Scientist: One histidine on the target, a phage tail assembly chaperone-like domain-containing protein from Pseudomonas, both hydrogen-bonds to the backbone of our 72-residue minibinder and lies against its aromatic rings.

The target is: MNMYYFSPQTSGFYHSQLHGLNIPADAYELSEGEYCALISNAPKGTILSLDKDGRPERILMAEQTAASLERVWRDHQLQLTQWLVIRDMEELETGGGTTLRTEEYRQLLAYRQALRDWPDDPEFPQSLSRPLEPDWLEIAMRANS

The starting binder is: SIQDEEDFEYLKEREKELLDLVVSGKATIPKLEKLLKQASKFDNSMDQFVRILTTFLKEGLNYQISQLKKAQ

Here is the predicted structure of the unmutated complex.
């Protein structure tokens, strides 16, 4: 119950006591020691990257590649947009209308899936070929907390 | 950078504070909203670890505030 988690689907870290039901279903457990080694006690000159199995690891900044930078960018986009998914889910459970229209929510999920699939795209890691965000997303991110 | 290291250490203290409040059962909406404002100062940080902690804190804070509001 006092456990850390990492979700490959969201690229997010979570804690059982803090995030409760918002911890994604695909998240796997990290011990406190593992979390501290990855985040709290991180050696200088490293970044966090995912290995081939989708598990977080620290690598030296000198080992950065176009691919590692694109994975970092992709992870950040998943992290930035996760709250929109959580809000929509909570709004549906309360029985009221949702802030995002149905088509907007579908576009959000499609964009997030394209982000997950970005490393497998034939154009990866060319930054000019990144998945395109929905037109409305930038404004929604600034207008809503 | 030195600023990024200071920001990261500040956020680590906010993480400890949040965990202590929640585990001890002493969290209140005003205290959590204060922490949320403090973490939100780093929304646009370019440092990967500052961003990771900011996201971790804000998502945890939003969940906890939501739970307390539902209990009212």
């Amino acid at each position: 119950m006092n456990m850390y988690y990492f979700s490959p689907q969201t690229s997010g870290f979570y804690h059982s006591q803090l995030h409760g039901l918002n911890i994604p279903a695909d998240a796997y457990e990290l011990s406190e020691g593992e979390y501290c080694a990855l985040i709290s006690n991180a050696p200088k000159g490293t970044i966090l990257s995912l290995d081939k199995d989708g598990r977080p690891e620290r690598i030296l900044m000198a080992e950065q590649t176009a691919a590692s930078l694109e994975r970092v960018w992709r992870d950040h986009q998943l992290q930035l947009t996760q709250w929109l998914v959580i809000r929509d889910m909570e709004e549906l459970e309360t029985g009221g209308g949702t802030t995002l229209r149905t088509e907007e929510y579908r576009q959000l999920l499609a964009y997030r899936q394209a982000l997950r699939d970005w490393p497998d795209d034939p154009e990866f890691p060319q930054s000019l070929s990144r998945p395109l965000e929905p037109d409305w997303l930038e404004i929604a991110m600034r207008a809503n907390s | 950078s030195i600023q990024d290291e200071e920001d990261f250490e500040y956020l680590k203290e906010r993480e400890k504070e949040l965990l202590d409040l929640v585990v001890s059962g002493k969290a209140t909406i005003p205290k959590l909203e204060k922490l949320l404002k403090q973490a939100s100062k780093f929304d646009n940080s370019m440092d990967q670890f500052v961003r990771i902690l900011t996201t971790f804190l804000k998502e945890g804070l939003n969940y906890q505030i939501s739970q307390l509001k539902k209990a009212q």

Colleague: That is target His19, which meets binder Phe56, Gly60 and Tyr63 on helix 3. Binder helix 1 lies across target Leu18, Tyr35 and Ser40. All structures and binding effects here are computed, not measured.

Scientist: The starting design is our reference. What about Leu19Phe+Arg51Gln? Binder Leu19 rests on target His15 and Leu18, and binder Arg51 hydrogen-bonds to target His76.

Colleague: Predicted affinity is about the same, so the reference stays. The glutamine keeps the hydrogen bond, and the ring additionally reaches target Tyr4. Both replacements seem to preserve the old roles.

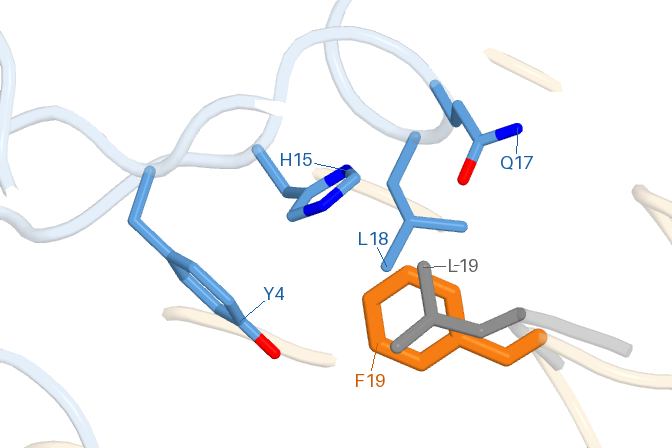
Leu19Phe, with the old side chain gray, the new one orange, and target Tyr4, His15 and Leu18 blue. The close-ups each come from a single predicted structure, whose polar contacts are dashed; the text follows the consensus of the predictions, so the two can differ.

Scientist: And Gly60Ser+Ser66Asn, on helix 3? The glycine's backbone bonds to target His19, while the original serine only grazes target Glu90.

Colleague: That candidate is predicted to bind far worse. No reliable pose emerges, so contacts can't explain it. Perhaps the close approach to target His19 leaves no room for a side chain at binder position 60, but neither replacement is isolated.

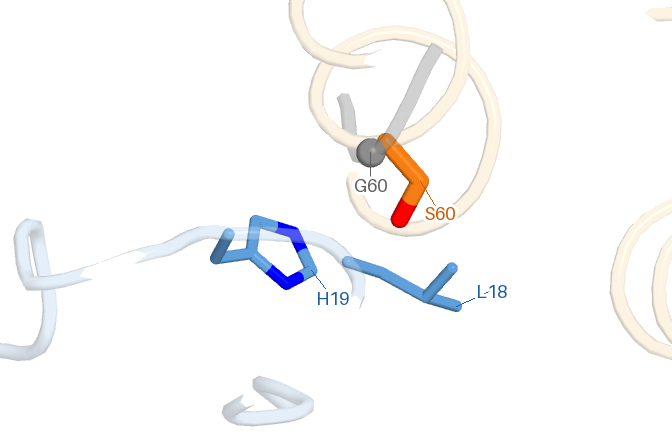
Gly60Ser beside target Leu18 and His19.

Scientist: Take Val22Ile+Tyr63Glu. The valine touches target Leu18. The tyrosine lies along target His19 through Asn22, bonding to the backbone of Leu21.

Colleague: Predicted affinity decreases. The isoleucine keeps its contact, and the glutamate touches target His19 and bonds to Asn22, but the pose shifts. A charged side chain probably covers that loop less well than a flat ring.

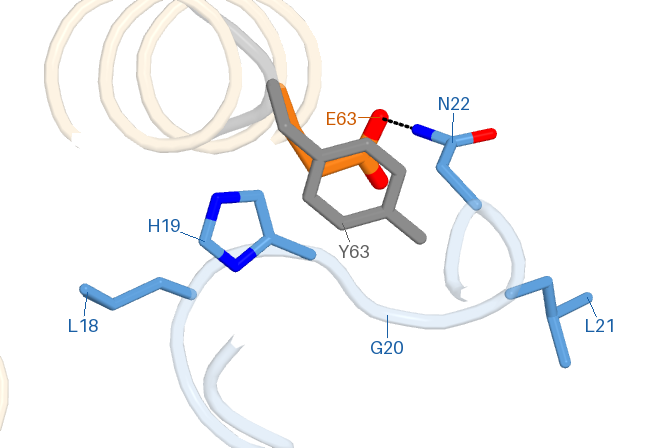
Tyr63Glu with target Leu18 through Asn22.

Scientist: What does Leu53Tyr+Ser66Trp do? The leucine, on helix 3, sits against target Ile39; the serine hardly reaches target Glu90.

Colleague: It is expected to reduce affinity sharply. The tyrosine keeps target Ile39 and bonds to Ser40, the tryptophan finds no steady partner, and binder Arg51 loses its hydrogen bond. Either ring may be too bulky, though the contacts don't explain so large a drop.

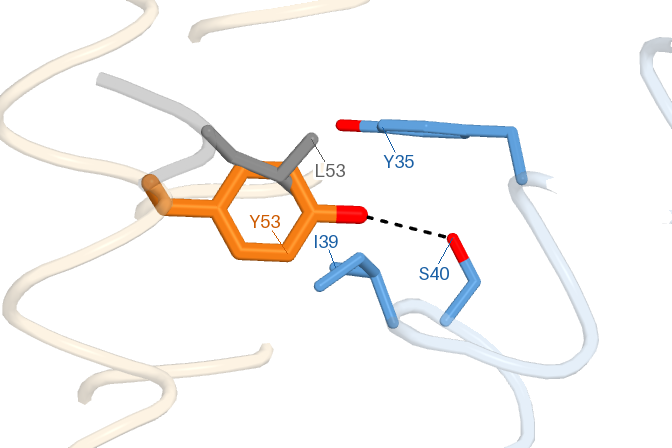
Leu53Tyr near target Tyr35, Ile39 and Ser40.

Scientist: How about Leu19Tyr+Phe56Ser? The leucine touches target His15 and Leu18, and the phenylalanine nestles among target Tyr4, Phe13, Tyr14, His15, Leu18 and His19.

Colleague: This is predicted to weaken binding greatly. The pose shifts, and the tyrosine trades target His15 for Asn2. The serine bonds to target His19 and the Phe13 backbone, but those bonds probably can't make up for vacating an aromatic pocket.

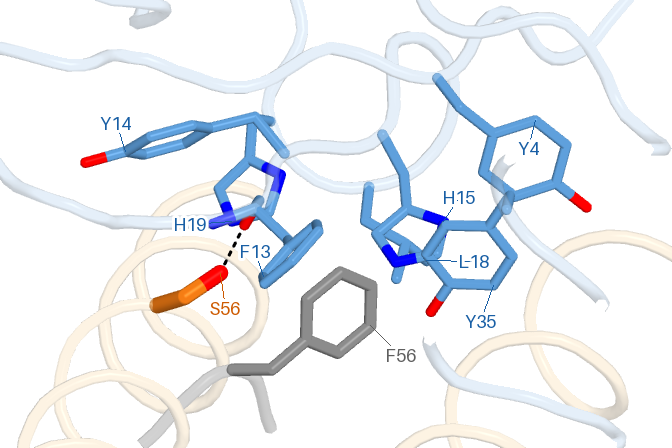
Phe56Ser among target Phe13, Tyr14, His15 and His19.

Scientist: Leu18Val+Val22Ala shortens two helix 1 residues that both lean on target Leu18. What happens?

Colleague: Predicted binding hardly changes. The new valine keeps that contact, while the alanine only brushes it. Binder Val23 and Gln64 now rest on target Gln17 and Leu18 respectively, which may compensate.

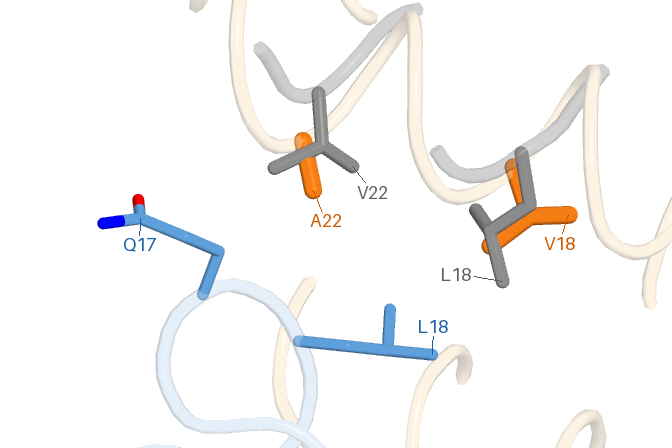
Leu18Val+Val22Ala facing target Gln17 and Leu18.

Scientist: And Leu18Pro+Tyr63Phe? The leucine meets target Leu18, and the tyrosine covers the target loop, bonding to its Leu21 backbone.

Colleague: That pair is expected to hurt. The proline scarcely reaches target Leu18, and the phenylalanine keeps target His19 and Gly20 but loses the bond. Proline may distort helix 1, though this candidate can't separate that from the missing hydroxyl.

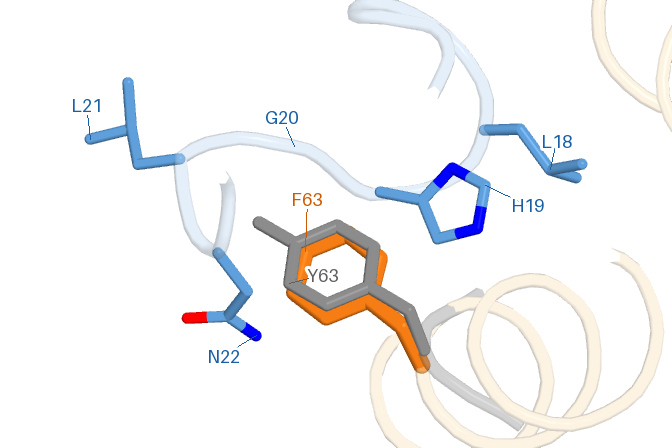
Tyr63Phe alongside target His19, Gly20, Leu21 and Asn22.

Scientist: Consider Gln48Tyr+Glu59Phe, on helix 3. The glutamine bonds to the backbone of target Leu48; the glutamate skims target Tyr14, His19, Gln79, Gln82 and Trp83.

Colleague: It is predicted to bind worse. The phenylalanine finds target Ile86, but the tyrosine gives up the backbone bond, and binder Phe49 leaves target Ile39. A new peripheral contact may not repay loosening that end of the helix.

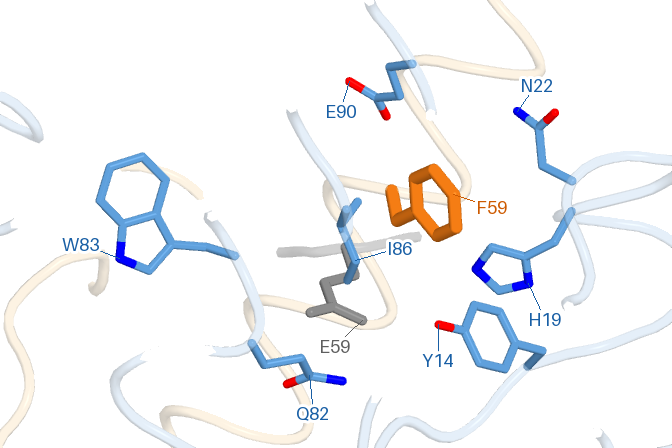
Glu59Phe with target Tyr14, His19, Trp83 and Ile86.

Scientist: What about Glu5Trp+Leu19Met, on helix 1? The glutamate forms a salt bridge with target Lys44, and the leucine contacts target His15 and Leu18.

Colleague: Expected affinity stays level. The tryptophan lies against target Lys44, and the methionine keeps the leucine's partners. The salt bridge therefore looks dispensable.

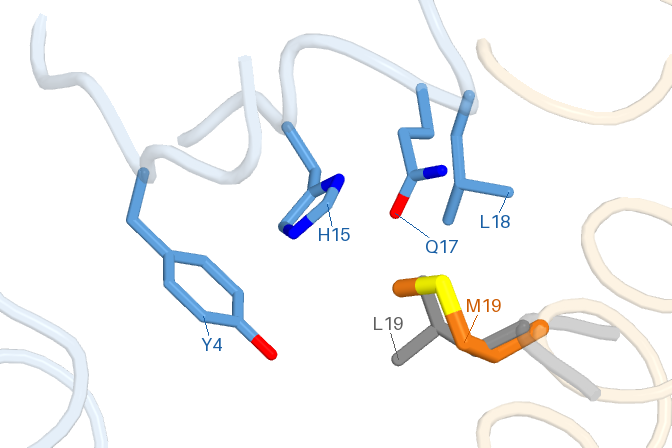
Leu19Met near target Tyr4, His15, Gln17 and Leu18.

Scientist: And Lys12Met+Val22Tyr? The lysine, also on helix 1, bonds to the backbone of target Ser40; the valine touches target Leu18.

Colleague: Predicted affinity decreases steeply, with no dependable pose to inspect. Losing the lysine's bond or crowding target Leu18 with a ring could each contribute.

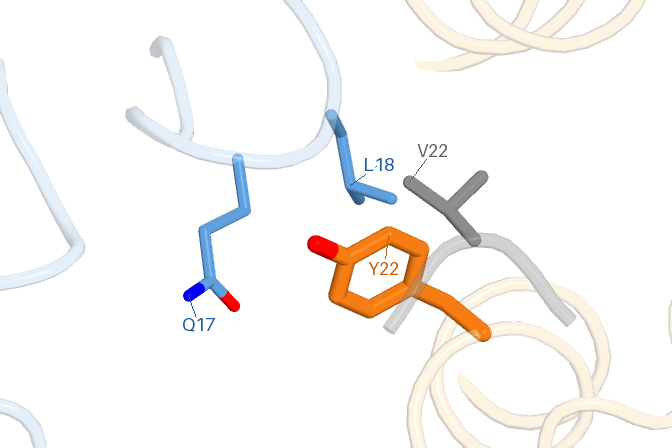
Val22Tyr beside target Gln17 and Leu18.

Scientist: How does Gln48Asn+Tyr63Phe fare? The old residues bond to the target backbone at Leu48 and Leu21 respectively.

Colleague: It is predicted to bind about as well as the reference. The asparagine keeps its backbone bond, and the phenylalanine covers target His19, Gly20 and Asn22 without one. That suggests the ring matters more than the hydroxyl, and points to proline as the earlier problem.

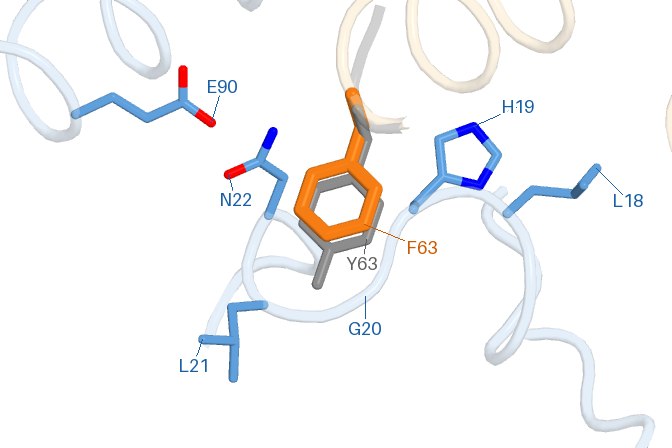
Tyr63Phe with target Leu18 through Asn22 and Glu90.

Scientist: Take Lys12Asn+Phe56Lys. The original lysine bonds to target Ser40, and the phenylalanine fills the pocket around target Phe13 and His15.

Colleague: This is expected to hurt badly. The binder has no trustworthy placement, so any reason is tentative. Burying a charge in that pocket is probably costly, and asparagine may be too short to reach target Ser40.

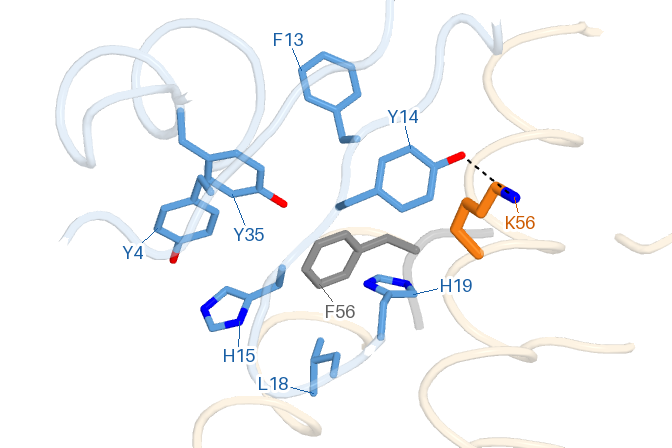
Phe56Lys among target Phe13, His15, Leu18 and His19.

Scientist: What about Phe49Asp+Phe56Ile? Binder Phe49 lies against target Ile39, Ile47, Leu48 and Arg58, while binder Phe56 occupies the aromatic pocket.

Colleague: That is predicted to strengthen binding, and it becomes the reference. The aspartate forms a salt bridge with target Arg58. The isoleucine retains only target Phe13 and the backbone bond to His19. The charge pair plausibly outweighs the lost packing while isoleucine keeps the pocket nonpolar, but the two arrive together.

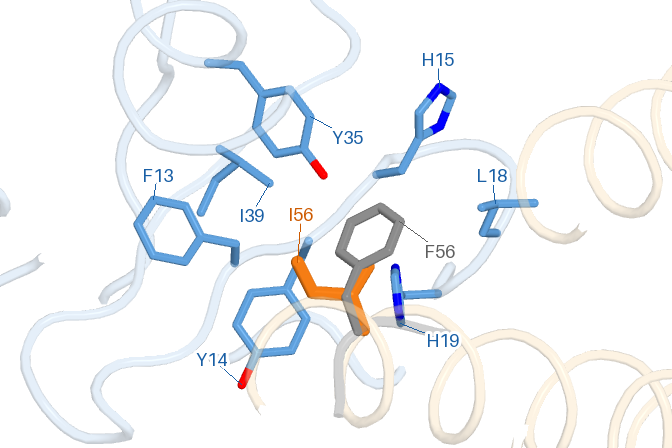
Phe56Ile with target Phe13, His19, Tyr35 and Ile39.

Scientist: From there, Arg51Lys+Ile56Phe? The arginine bonds to and rests on target His76; the isoleucine touches target Phe13.

Colleague: Predicted affinity increases, making this the new reference. The lysine has no steady target contact, while the restored ring regains target Tyr14, His15, Leu18 and His19. Refilling the pocket is the likely reason, although the lysine's share is unresolved.

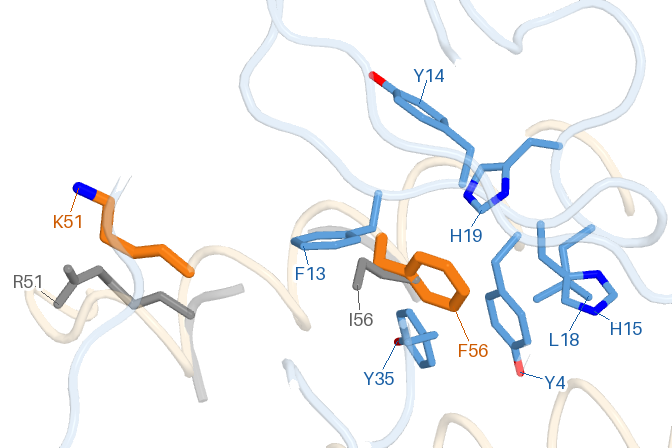
Arg51Lys+Ile56Phe with target Phe13, Tyr14, His15, Leu18 and His19.

Scientist: And Glu15Arg+Phe56Tyr? The glutamate, on helix 1, hydrogen-bonds to target Tyr35, and the phenylalanine sits in its pocket.

Colleague: The pair is expected to reduce affinity. The arginine still touches target Tyr35 but bonds to Tyr4 instead, and the tyrosine keeps the ring's contacts. The charge reversal or a buried hydroxyl could be responsible; the contacts don't settle which.

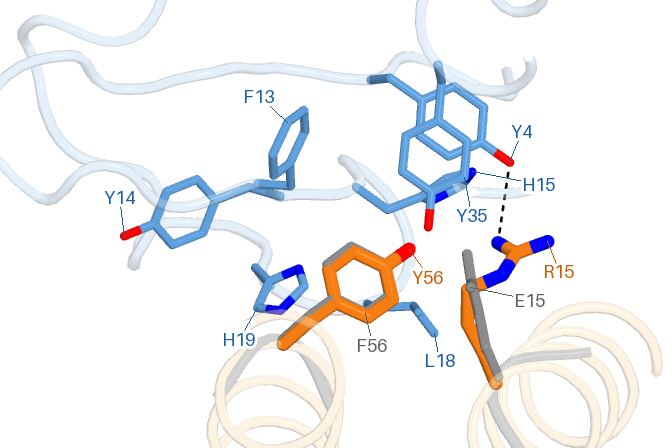
Glu15Arg+Phe56Tyr near target Tyr4, Phe13, His15 and Tyr35.

Scientist: What does Leu19Phe+Glu59Asn do? The leucine rests on target His15 and Leu18, and the glutamate just brushes target Tyr14 and His19.

Colleague: Predicted binding is essentially unchanged, so the reference holds. The phenylalanine keeps the same partners, and the asparagine stays at the margin. Both positions appear to tolerate these replacements.

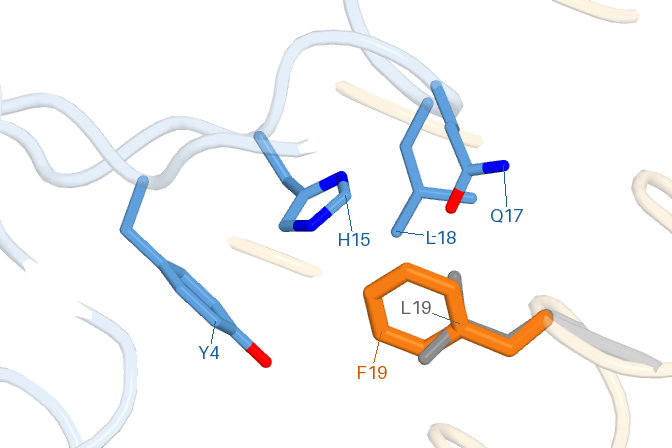
Leu19Phe near target His15 and Leu18, with the old binder laid onto the new pose.

Scientist: How about Gln48Arg+Phe56Glu? The glutamine touches target Leu48 and bonds to its backbone; the ring contacts target Phe13, Tyr14, His15, Leu18 and His19.

Colleague: That candidate is predicted to bind much worse. The arginine preserves the backbone bond. The glutamate touches target Phe13 and bonds to Tyr35 but loses the ring's other packing. Again, a hydrogen bond seems poor compensation for putting a polar group in this pocket.

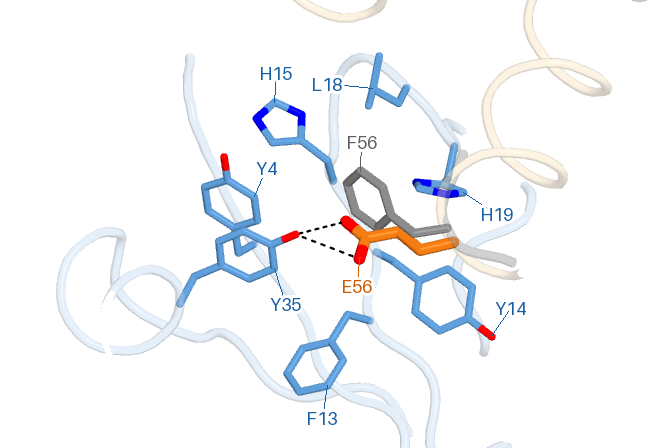
Phe56Glu among target Phe13, His15, His19 and Tyr35.

Scientist: Which design comes out best overall?

Colleague: The one carrying Phe49Asp+Arg51Lys, with binder Phe56 restored. It is predicted to bind far better than the start.

Its sequence is: SIQDEEDFEYLKEREKELLDLVVSGKATIPKLEKLLKQASKFDNSMDQDVKILTTFLKEGLNYQISQLKKAQ

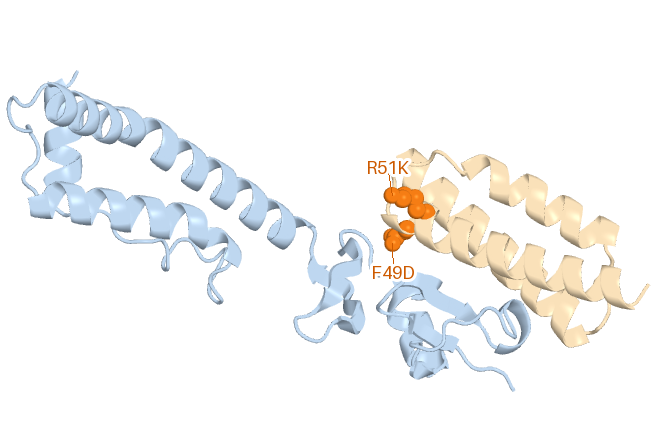
The final complex, with the target pale blue, the binder pale orange and side chains that differ from the start as orange spheres.

Scientist: So what does this target want from a binder?

Colleague: The predictions favor an interface carried by helix 3, with phenylalanine at binder position 56 filling the pocket around target Phe13 and His19. They favor aspartate at 49 facing target Arg58, though it is never changed alone, and tyrosine or phenylalanine at 63 over the target loop. They also favor keeping an amide at 48 for the target Leu48 backbone, leucine at 53 against target Ile39, and glycine at 60 beside target His19.

On helix 1, they favor retaining binder Lys12 and Glu15 for hydrogen bonds to target Ser40 and Tyr35, with nonpolar side chains at binder positions 18, 19 and 22 around target Leu18.

The clearest thing to avoid is a small polar or charged residue at binder position 56. Proline within helix 1, glutamate at 63 and bulky rings at 22, 48 or 53 also look unfavorable, though each of those warnings comes from paired replacements.